Side-chain swaps in a minibinder against the toxin Doc

The target was Doc from Micrococcales, a member of a toxin family found in bacterial toxin-antitoxin systems. The site combined a largely nonpolar helical surface with charged residues and neighbouring loops.

Target sequence, possibly a single domain of the protein: MTFEHLSTSDLLFLFARVEGFRPLVRDLGALESAVERPKTTFGGHSLYPTLSLAAAALMEAINQNHPLVDGNKRLSWIGVAAMYALAGHRNPVVPSDDIVSLTLSVVQHELTLEEIAGELDRLLRKPDGNG

Starting minibinder, 94 residues: DDRELLKKYIRILKEFFEEFREFAKDYDGELPEKLEELRERFEEHFENKDEDGSDDEVQEIFLEFLVDAFALFRRFNPDFLEWFRDIIDYLLDN

A model of the two together, with the target as the first chain:
């Protein structure tokens, strides 16, 4: 089972075009660190070996590192949705309330990484018929 | 205004697919078929949406479009990604 990681430029491109304005980056190093977190290895093995764990790591890192002046929750969701789309999952239109609820729980440290990963699979794992 | 935002995104989507057809008219890979499937799916979304006009859902539909289109370009012809970025920027500015 393979999946692709996003670059910083991928995230910023998607954010700007979804939102219609370029984001104000508060801390570029914090952004780069968050983008790299899902790729972390230990002893030659990925710490986040599945799509859902890697996406959860990205979402958590963006919201913890707070790299933008504003829009970090939105950035993290765009990144996660893009990771699932690149893996061939058809992105549903997820209700805004579900997105807000999940991202607030992540920011407030109410969920483990595994719980975040489970919620992402529930919302986004849609086997691609036309992908 | 919710209705104005919806009109804007519908126009962008329509023009995007028109521009892609011209850009890729001599291309015979899989990407045009995949994008046509995406276009059909988004027509269904907008048919279901025209009567309500909720801002939150309109933005999520556009997010889904951009993310799914981006992913199709990355998966089936990454060489066209620069064109995709340029055309989306052009359409958003106009």
């Amino acid at each position: 089972m393979t999946f692709e990681h996003l670059s910083t430029s991928d995230l910023l491109f998607l954010f700007a075009r979804v939102e219609g304005f370029r984001p104000l980056v508060r801390d570029l190093g914090a952004l780069e660190s968050a983008v790299e977190r899902p790729k972390t290895t230990f002893g030659g093995h990925s710490l986040y070996p599945t799509l859902s764990l890697a996406a959860a790591a990205l979402m958590e890192a963006i919201n913890q590192n707070h790299p933008l002046v504003d829009g970090n929750k939105r950035l993290s969701w765009i990144g996660v949705a893009a990771m699932y789309a690149l893996a061939g999952h058809r992105n549903p239109v997820v209700p805004s309330d579900d997105i807000v609820s999940l991202t607030l729980s992540v920011v407030q440290h109410e969920l483990t990484l595994e719980e975040i990963a489970g919620e992402l699979d529930r919302l986004l794992r849609k086997p691609d018929g036309n992908g | 205004d919710d209705r104005e935002l919806l009109k804007k995104y519908i126009r962008i989507l329509k023009e995007f697919f028109e521009e892609f057809r011209e850009f890729a008219k001599d291309y015979d890979g899989e990407l045009p078929e995949k994008l046509e499937e995406l276009r059909e799916r988004f027509e269904e979304h907008f048919e279901n949406k025209d009567e309500d006009g909720s801002d939150d859902e309109v933005q999520e539909i556009f997010l889904e479009f951009l993310v799914d289109a981006f992913a199709l370009f990355r998966r089936f012809n990454p060489d066209f990604l620069e064109w995709f970025r340029d055309i989306i920027d052009y359409l958003l500015d106009n």

Nothing here was made or measured; all structures and effects on binding were computed.

In the starting model, the binder's third helix laid Leu63, Val67, Phe70 and Ala71 across target Leu14, Val18, Ile78, Ala81, Ala82, Ala85 and Leu86. Its fourth helix covered target Phe13 and Arg17, and its second reached the target loop carrying Arg90 and Val93. A script chose the swaps. Each variant was built on and compared with the baseline, the best design so far, and its swaps were kept only if it came out ahead.

The first variant combined Phe70Tyr in the third helix with Arg85Lys in the fourth. Binder Phe70 had rested against target Asp10, Leu14 and Leu86, while Arg85 had paired with target Asp10 and leaned on Phe13. The variant came out ahead in the prediction and became the baseline. Tyr70 kept the ring's contacts, reached target Leu6 and hydrogen-bonded to Asp10, and Lys85 did what the arginine had done. A hydroxyl placed where nonpolar surface meets a carboxylate was a plausible source of the gain, although the swaps were not tried separately.

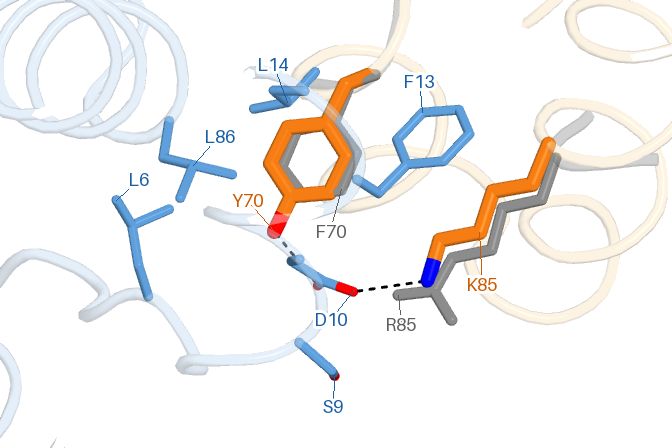
Phe70Tyr and Arg85Lys, with old side chains in gray, new ones in orange, and target residues including Leu6, Asp10, Phe13 and Leu14 in blue. These views use one predicted model apiece and draw its polar contacts as dashes; a bond that most other predictions lack is treated as absent in the text.

Ile61Arg replaced a third-helix residue that had sat against target Val93. The modelled interaction got much weaker. The arginine only grazed Val93, and binder Glu64 shifted from that valine to target Pro92. A long, charged side chain was probably a poor substitute for a compact hydrophobic partner.

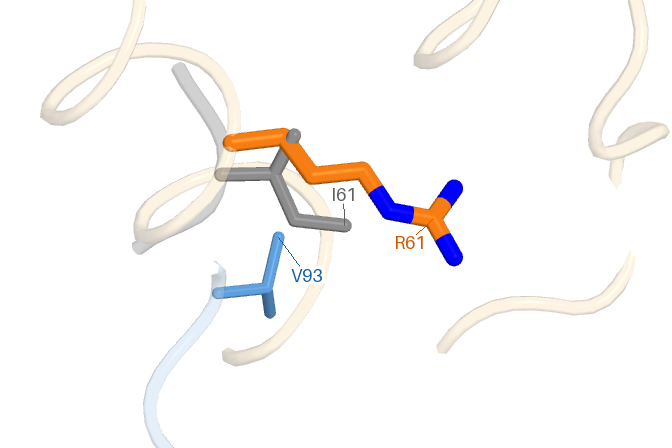
Ile61Arg beside target Val93.

Arg75His, further along the same helix, changed a residue in contact with target Leu86. The prediction was essentially unchanged, so the baseline stayed. The histidine left Leu86 and just brushed target Glu4, while binder Leu66 picked up target Val18. The arginine's contact appeared to be dispensable.

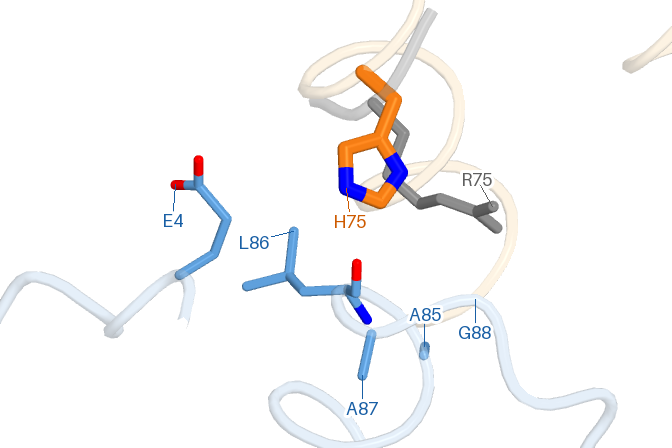
Arg75His with target Glu4 and the stretch from Ala85 to Gly88.

Phe62Leu and Phe84Leu exchanged aromatic rings for leucines in the third and fourth helices. Binder Phe62 had made only glancing contact with target Arg17, whereas Phe84 had lain against target Phe13. The result was a large predicted loss, and the binder could no longer be placed reliably on the target. The smaller side chains may have uncovered Phe13 or loosened the binder's own core, but neither swap could be singled out.

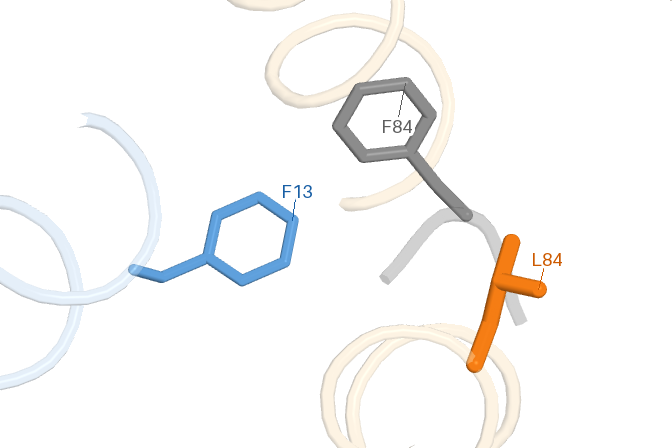
Phe84Leu near target Phe13, with the variant laid onto the earlier design's pose.

Arg41Ser, in the second helix, came with Ala71Met in the third. Binder Arg41 had touched target Arg90 despite their like charges, and Ala71 had fitted against target Ala85 and Leu86. This variant fell far behind in the prediction. With no dependable bound arrangement, there were no new contacts to read. Methionine may have been too bulky for the alanine's space, though the serine could also have contributed.

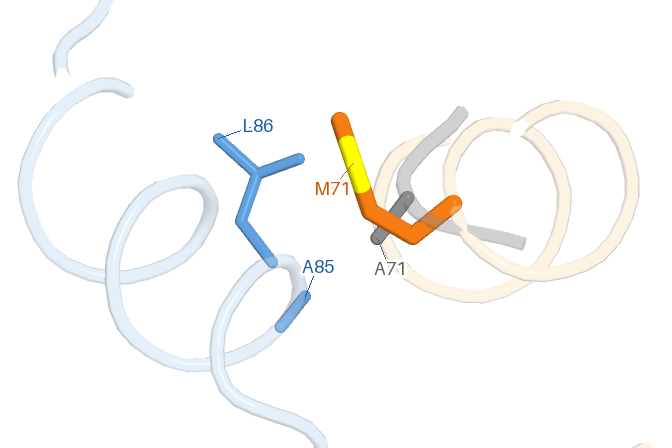
Ala71Met with target Ala85 and Leu86.

Ala71Asp then changed only that alanine, the neighbour of target Ala85 and Leu86. It made a much poorer predicted binder, whose position on the target was uncertain. Pressing a carboxylate against nonpolar residues costs it water without supplying a partner. Both variants at this position were consistent with a snug spot suited to a small, uncharged side chain.

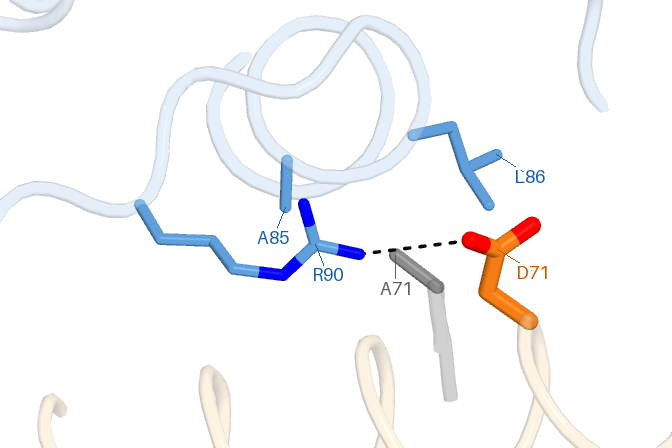
Ala71Asp with target Ala85, Leu86 and Arg90.

Gln59Asn and Arg74Leu lay far apart along the binder's third helix. Gln59 had skimmed target Val18, Glu19 and the target's own Arg74. Binder Arg74 had formed a salt bridge with target Glu4 and touched Leu86. Together the swaps were expected to hurt badly. Asn59 had no lasting contact, and Leu74 kept target Leu86 but could not pair with Glu4. The bridge from binder Lys85 to target Asp10 also disappeared, among other shifts, so poorer charge pairing along this acidic edge was a likely contributor.

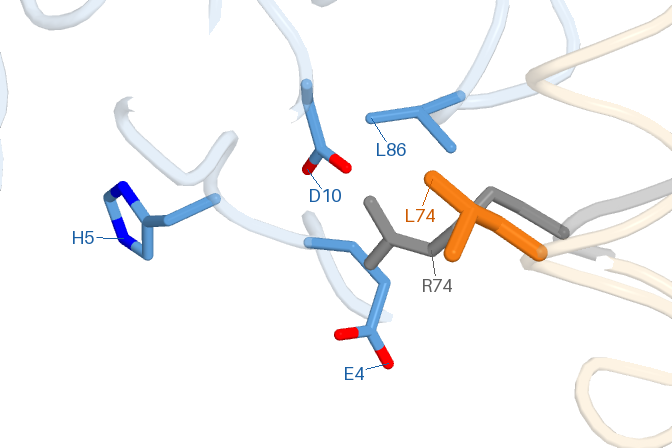
Binder Arg74Leu with target Glu4, His5, Asp10 and Leu86.

Glu57Ala and Glu60Tyr replaced acidic residues early in the third helix. Binder Glu57 had no regular target partner, but Glu60 had formed a salt bridge with target Arg74. The predicted loss was large. Tyr60 settled against target Ser96 and Ile99, and binder Asp56 gained a hydrogen bond to Ser96, while binder Glu64 lost target Val93. Ala57 stayed clear of the target. The new contacts apparently did not repay the missing salt bridge.

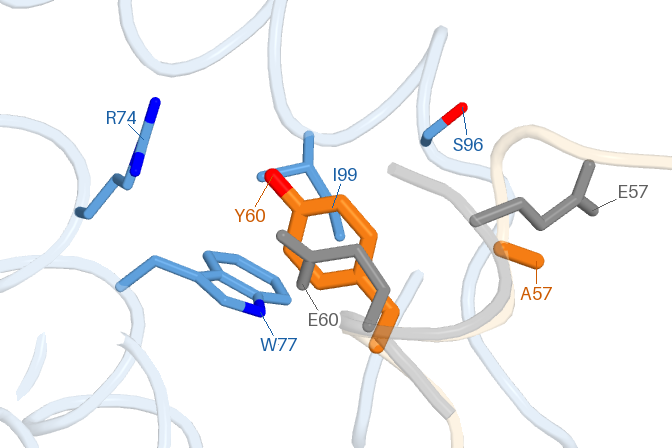
Glu60Tyr and Glu57Ala with target Arg74, Trp77, Ser96 and Ile99.

Leu5Val and Glu60Ile changed a first-helix residue away from the interface and, again, the binder's partner for target Arg74. The pair came out far behind in the prediction. Val5 made no steady contact, and Ile60 scarcely reached target Ser96. Neither swap at position 60 was tried alone, but both removed the same charge pair, which suggested that the glutamate mattered.

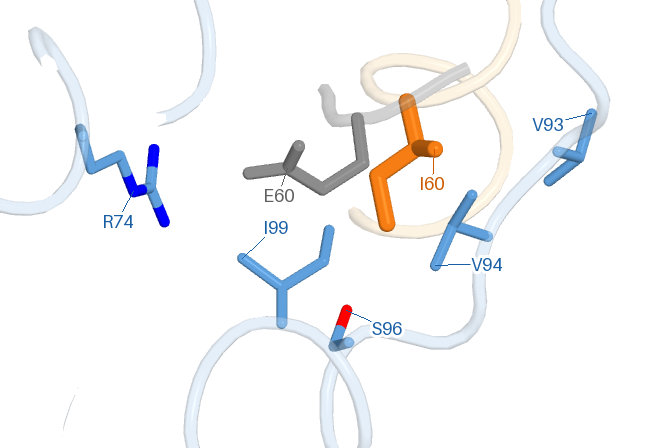
Glu60Ile among target Arg74, Val93, Val94, Ser96 and Ile99.

Asp89Thr replaced a fourth-helix residue that had formed a salt bridge with target Arg17. The modelled interaction got stronger, and the swap joined the baseline. Thr89 touched target Phe13 and Arg17 only lightly, but binder Asp93 took over the bridge to Arg17. Binder Leu66 also met target Val18, and binder Arg75 paired with target Asp128. The benefit seemed indirect, perhaps because the helices sat better with Arg17 held one turn further along.

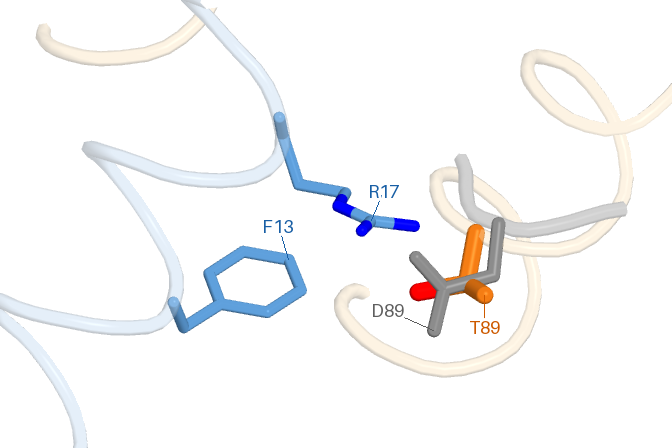
Asp89Thr beside target Phe13 and Arg17.

Arg41Tyr was paired with Leu92Lys in the fourth helix. Binder Arg41 had still been lying against target Arg90, and Leu92 against target Arg17. Predicted binding dropped sharply. Tyr41 found no consistent partner, while Lys92 stayed on Arg17 and hydrogen-bonded to its backbone. The bridge from binder Arg75 to target Asp128 was lost. Giving up the loop contact, or putting a positive charge beside Arg17, may have outweighed any relief of repulsion at Arg90.

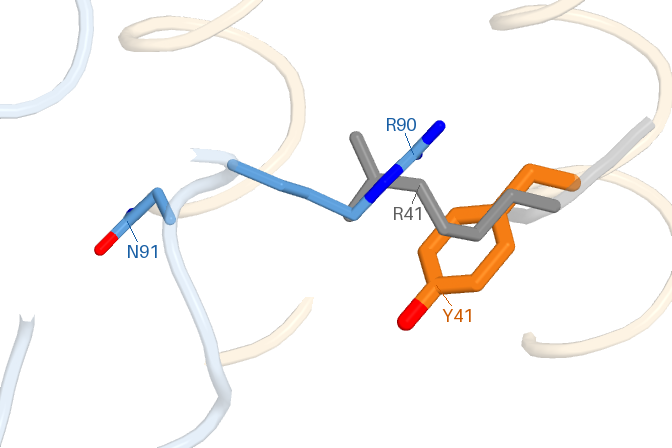
Arg41Tyr near target Arg90 and Asn91.

Asp68Gly and Arg74Trp both fell in the third helix. Binder Asp68 had touched target Asn91 and hydrogen-bonded to its backbone. In this baseline, binder Arg74 had bridged target Glu4 and Asp10, bonded to the His5 backbone and rested on Leu86. The variant was a far poorer predicted binder, with no trustworthy placement. Tryptophan could not supply the arginine's charge and glycine tends to destabilize helices, so either could have been responsible.

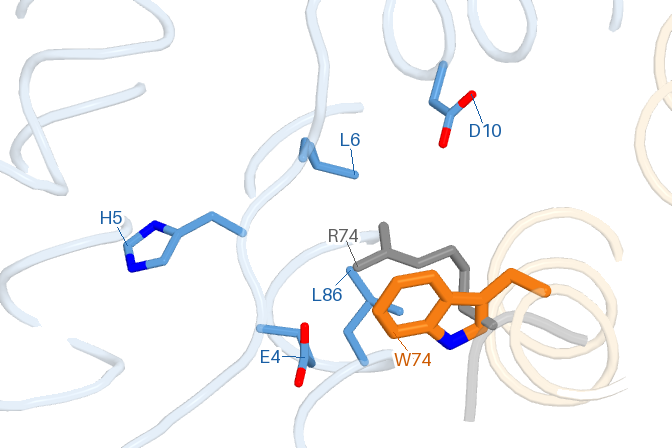
Binder Arg74Trp with target Glu4, His5, Asp10 and Leu86, the variant overlaid on the earlier design's pose.

Arg75Gly and Thr89Met followed. Binder Arg75 had contacted target Leu86 and Asp128, and Thr89 had lain at the fringe of target Phe13 and Arg17. A large predicted loss resulted, and the model gave no clear bound geometry. Since histidine had been tolerated at position 75 in an earlier baseline, glycine's flexibility was a reasonable suspect, as was crowding by the methionine.

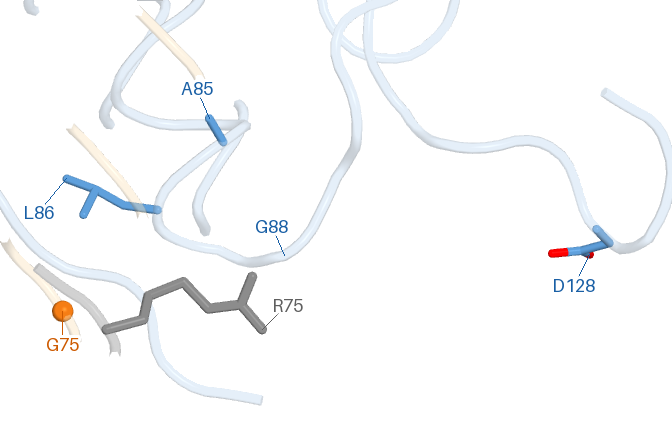
Arg75Gly with target Ala85, Leu86, Gly88 and Asp128.

Asp68Tyr and Arg74Thr altered the binder's links to the target Asn91 backbone and to the acidic patch at target Glu4 and Asp10. The modelled interaction weakened greatly, leaving the complex too uncertain to inspect. Every variant that replaced binder Arg74 had now fallen far behind. That pointed to a need for its reach and charge, although each had carried a second swap.

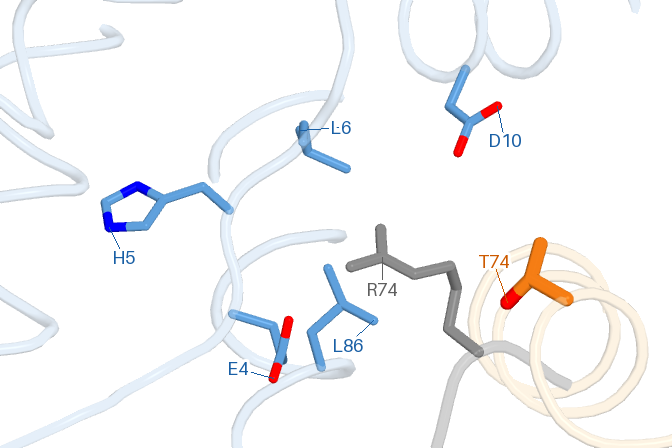
Binder Arg74Thr near target Glu4, His5, Asp10 and Leu86, the variant superimposed on the earlier design's pose.

Glu64Gln and Asp68Gln put amides in place of carboxylates on successive turns of the third helix. Binder Glu64 had lain against target Asn91 and Pro92, and Asp68 had bonded to the Asn91 backbone. The predicted gain was large, and both swaps entered the baseline. Gln64 hydrogen-bonded to target Asn91 and touched Val93, while Gln68 lay along target Arg90 and bonded to the backbones of His89 and Arg90.

Elsewhere, binder Arg41 gained a hydrogen bond to the target Arg90 backbone, binder His45 met target Val93, and binder Glu60 bonded to target Trp77, although binder Arg75 lost target Asp128. Glutamine can both donate and accept hydrogen bonds, which probably suited the loop's exposed backbone better than a pair of negative charges. The share owed to each swap remained unknown.

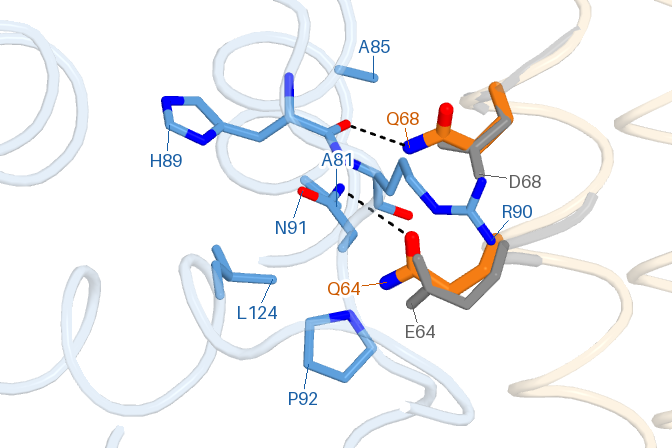
Glu64Gln and Asp68Gln with target residues including His89, Arg90, Asn91 and Pro92.

Leu92Ser changed the fourth-helix leucine that had rested on target Arg17. It came out about level in the prediction and was not kept. Ser92 still touched Arg17, binder Gln59 gained contacts with target Val18 and Arg74, and binder Val67 reached target Ala85. A large hydrophobic side chain did not seem necessary at position 92.

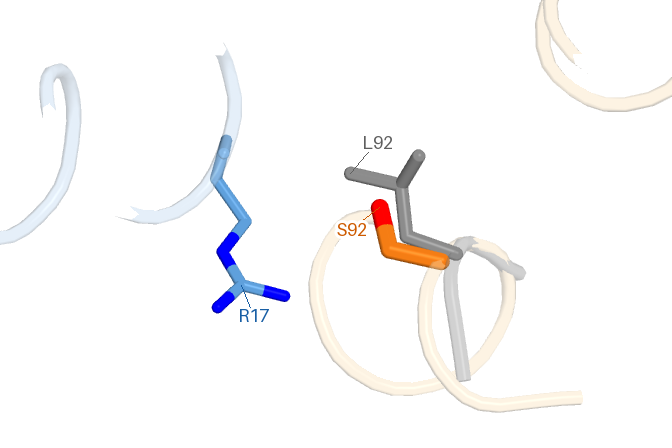
Leu92Ser beside target Arg17.

The best design overall carried Glu64Gln, Asp68Gln, Phe70Tyr, Arg85Lys and Asp89Thr. It came out far ahead of the start in the prediction, with a confidently modelled interface.

Final sequence: DDRELLKKYIRILKEFFEEFREFAKDYDGELPEKLEELRERFEEHFENKDEDGSDDEVQEIFLQFLVQAYALFRRFNPDFLEWFKDIITYLLDN

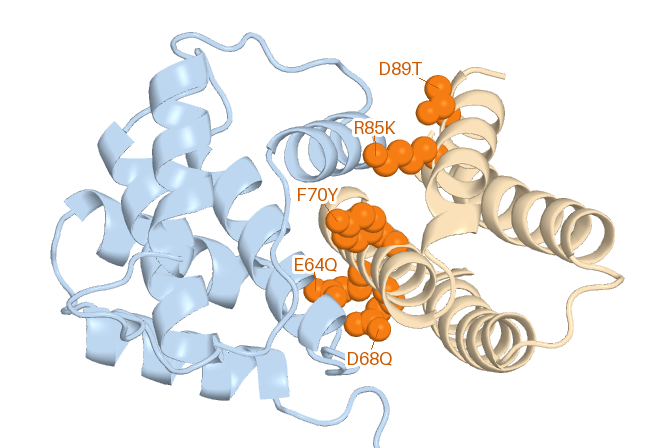
The final complex, with the target in pale blue, the binder in pale orange and side chains that differ from the start as orange spheres.

For this target, the predictions favored a nonpolar stripe on the binder's third helix, formed by Leu63, Leu66, Val67 and a small Ala71, with Ile61 against target Val93. Along the target's first helix they favored binder Tyr70, which offered both a ring and a hydroxyl, and an aromatic Phe84 beside target Phe13. Around that core they favored matched charges: binder Arg74 and Lys85 at the target's Glu4 and Asp10 patch, binder Glu60 opposite target Arg74, and binder Asp93 opposite target Arg17, with a neutral threonine at 89. The largest predicted gain came with glutamines at binder positions 64 and 68, facing the target loop from His89 to Val93.

Binder positions 75 and 92 tolerated histidine and serine, respectively. The clearest things to avoid were the charged swaps at the nonpolar contacts of positions 61 and 71. Less certainly, because the swaps came in pairs, the predictions also disfavored removing the charges at binder positions 60 and 74, replacing Arg41, shrinking the phenylalanines at 62 and 84, adding bulk at 71, and putting glycine in the third helix.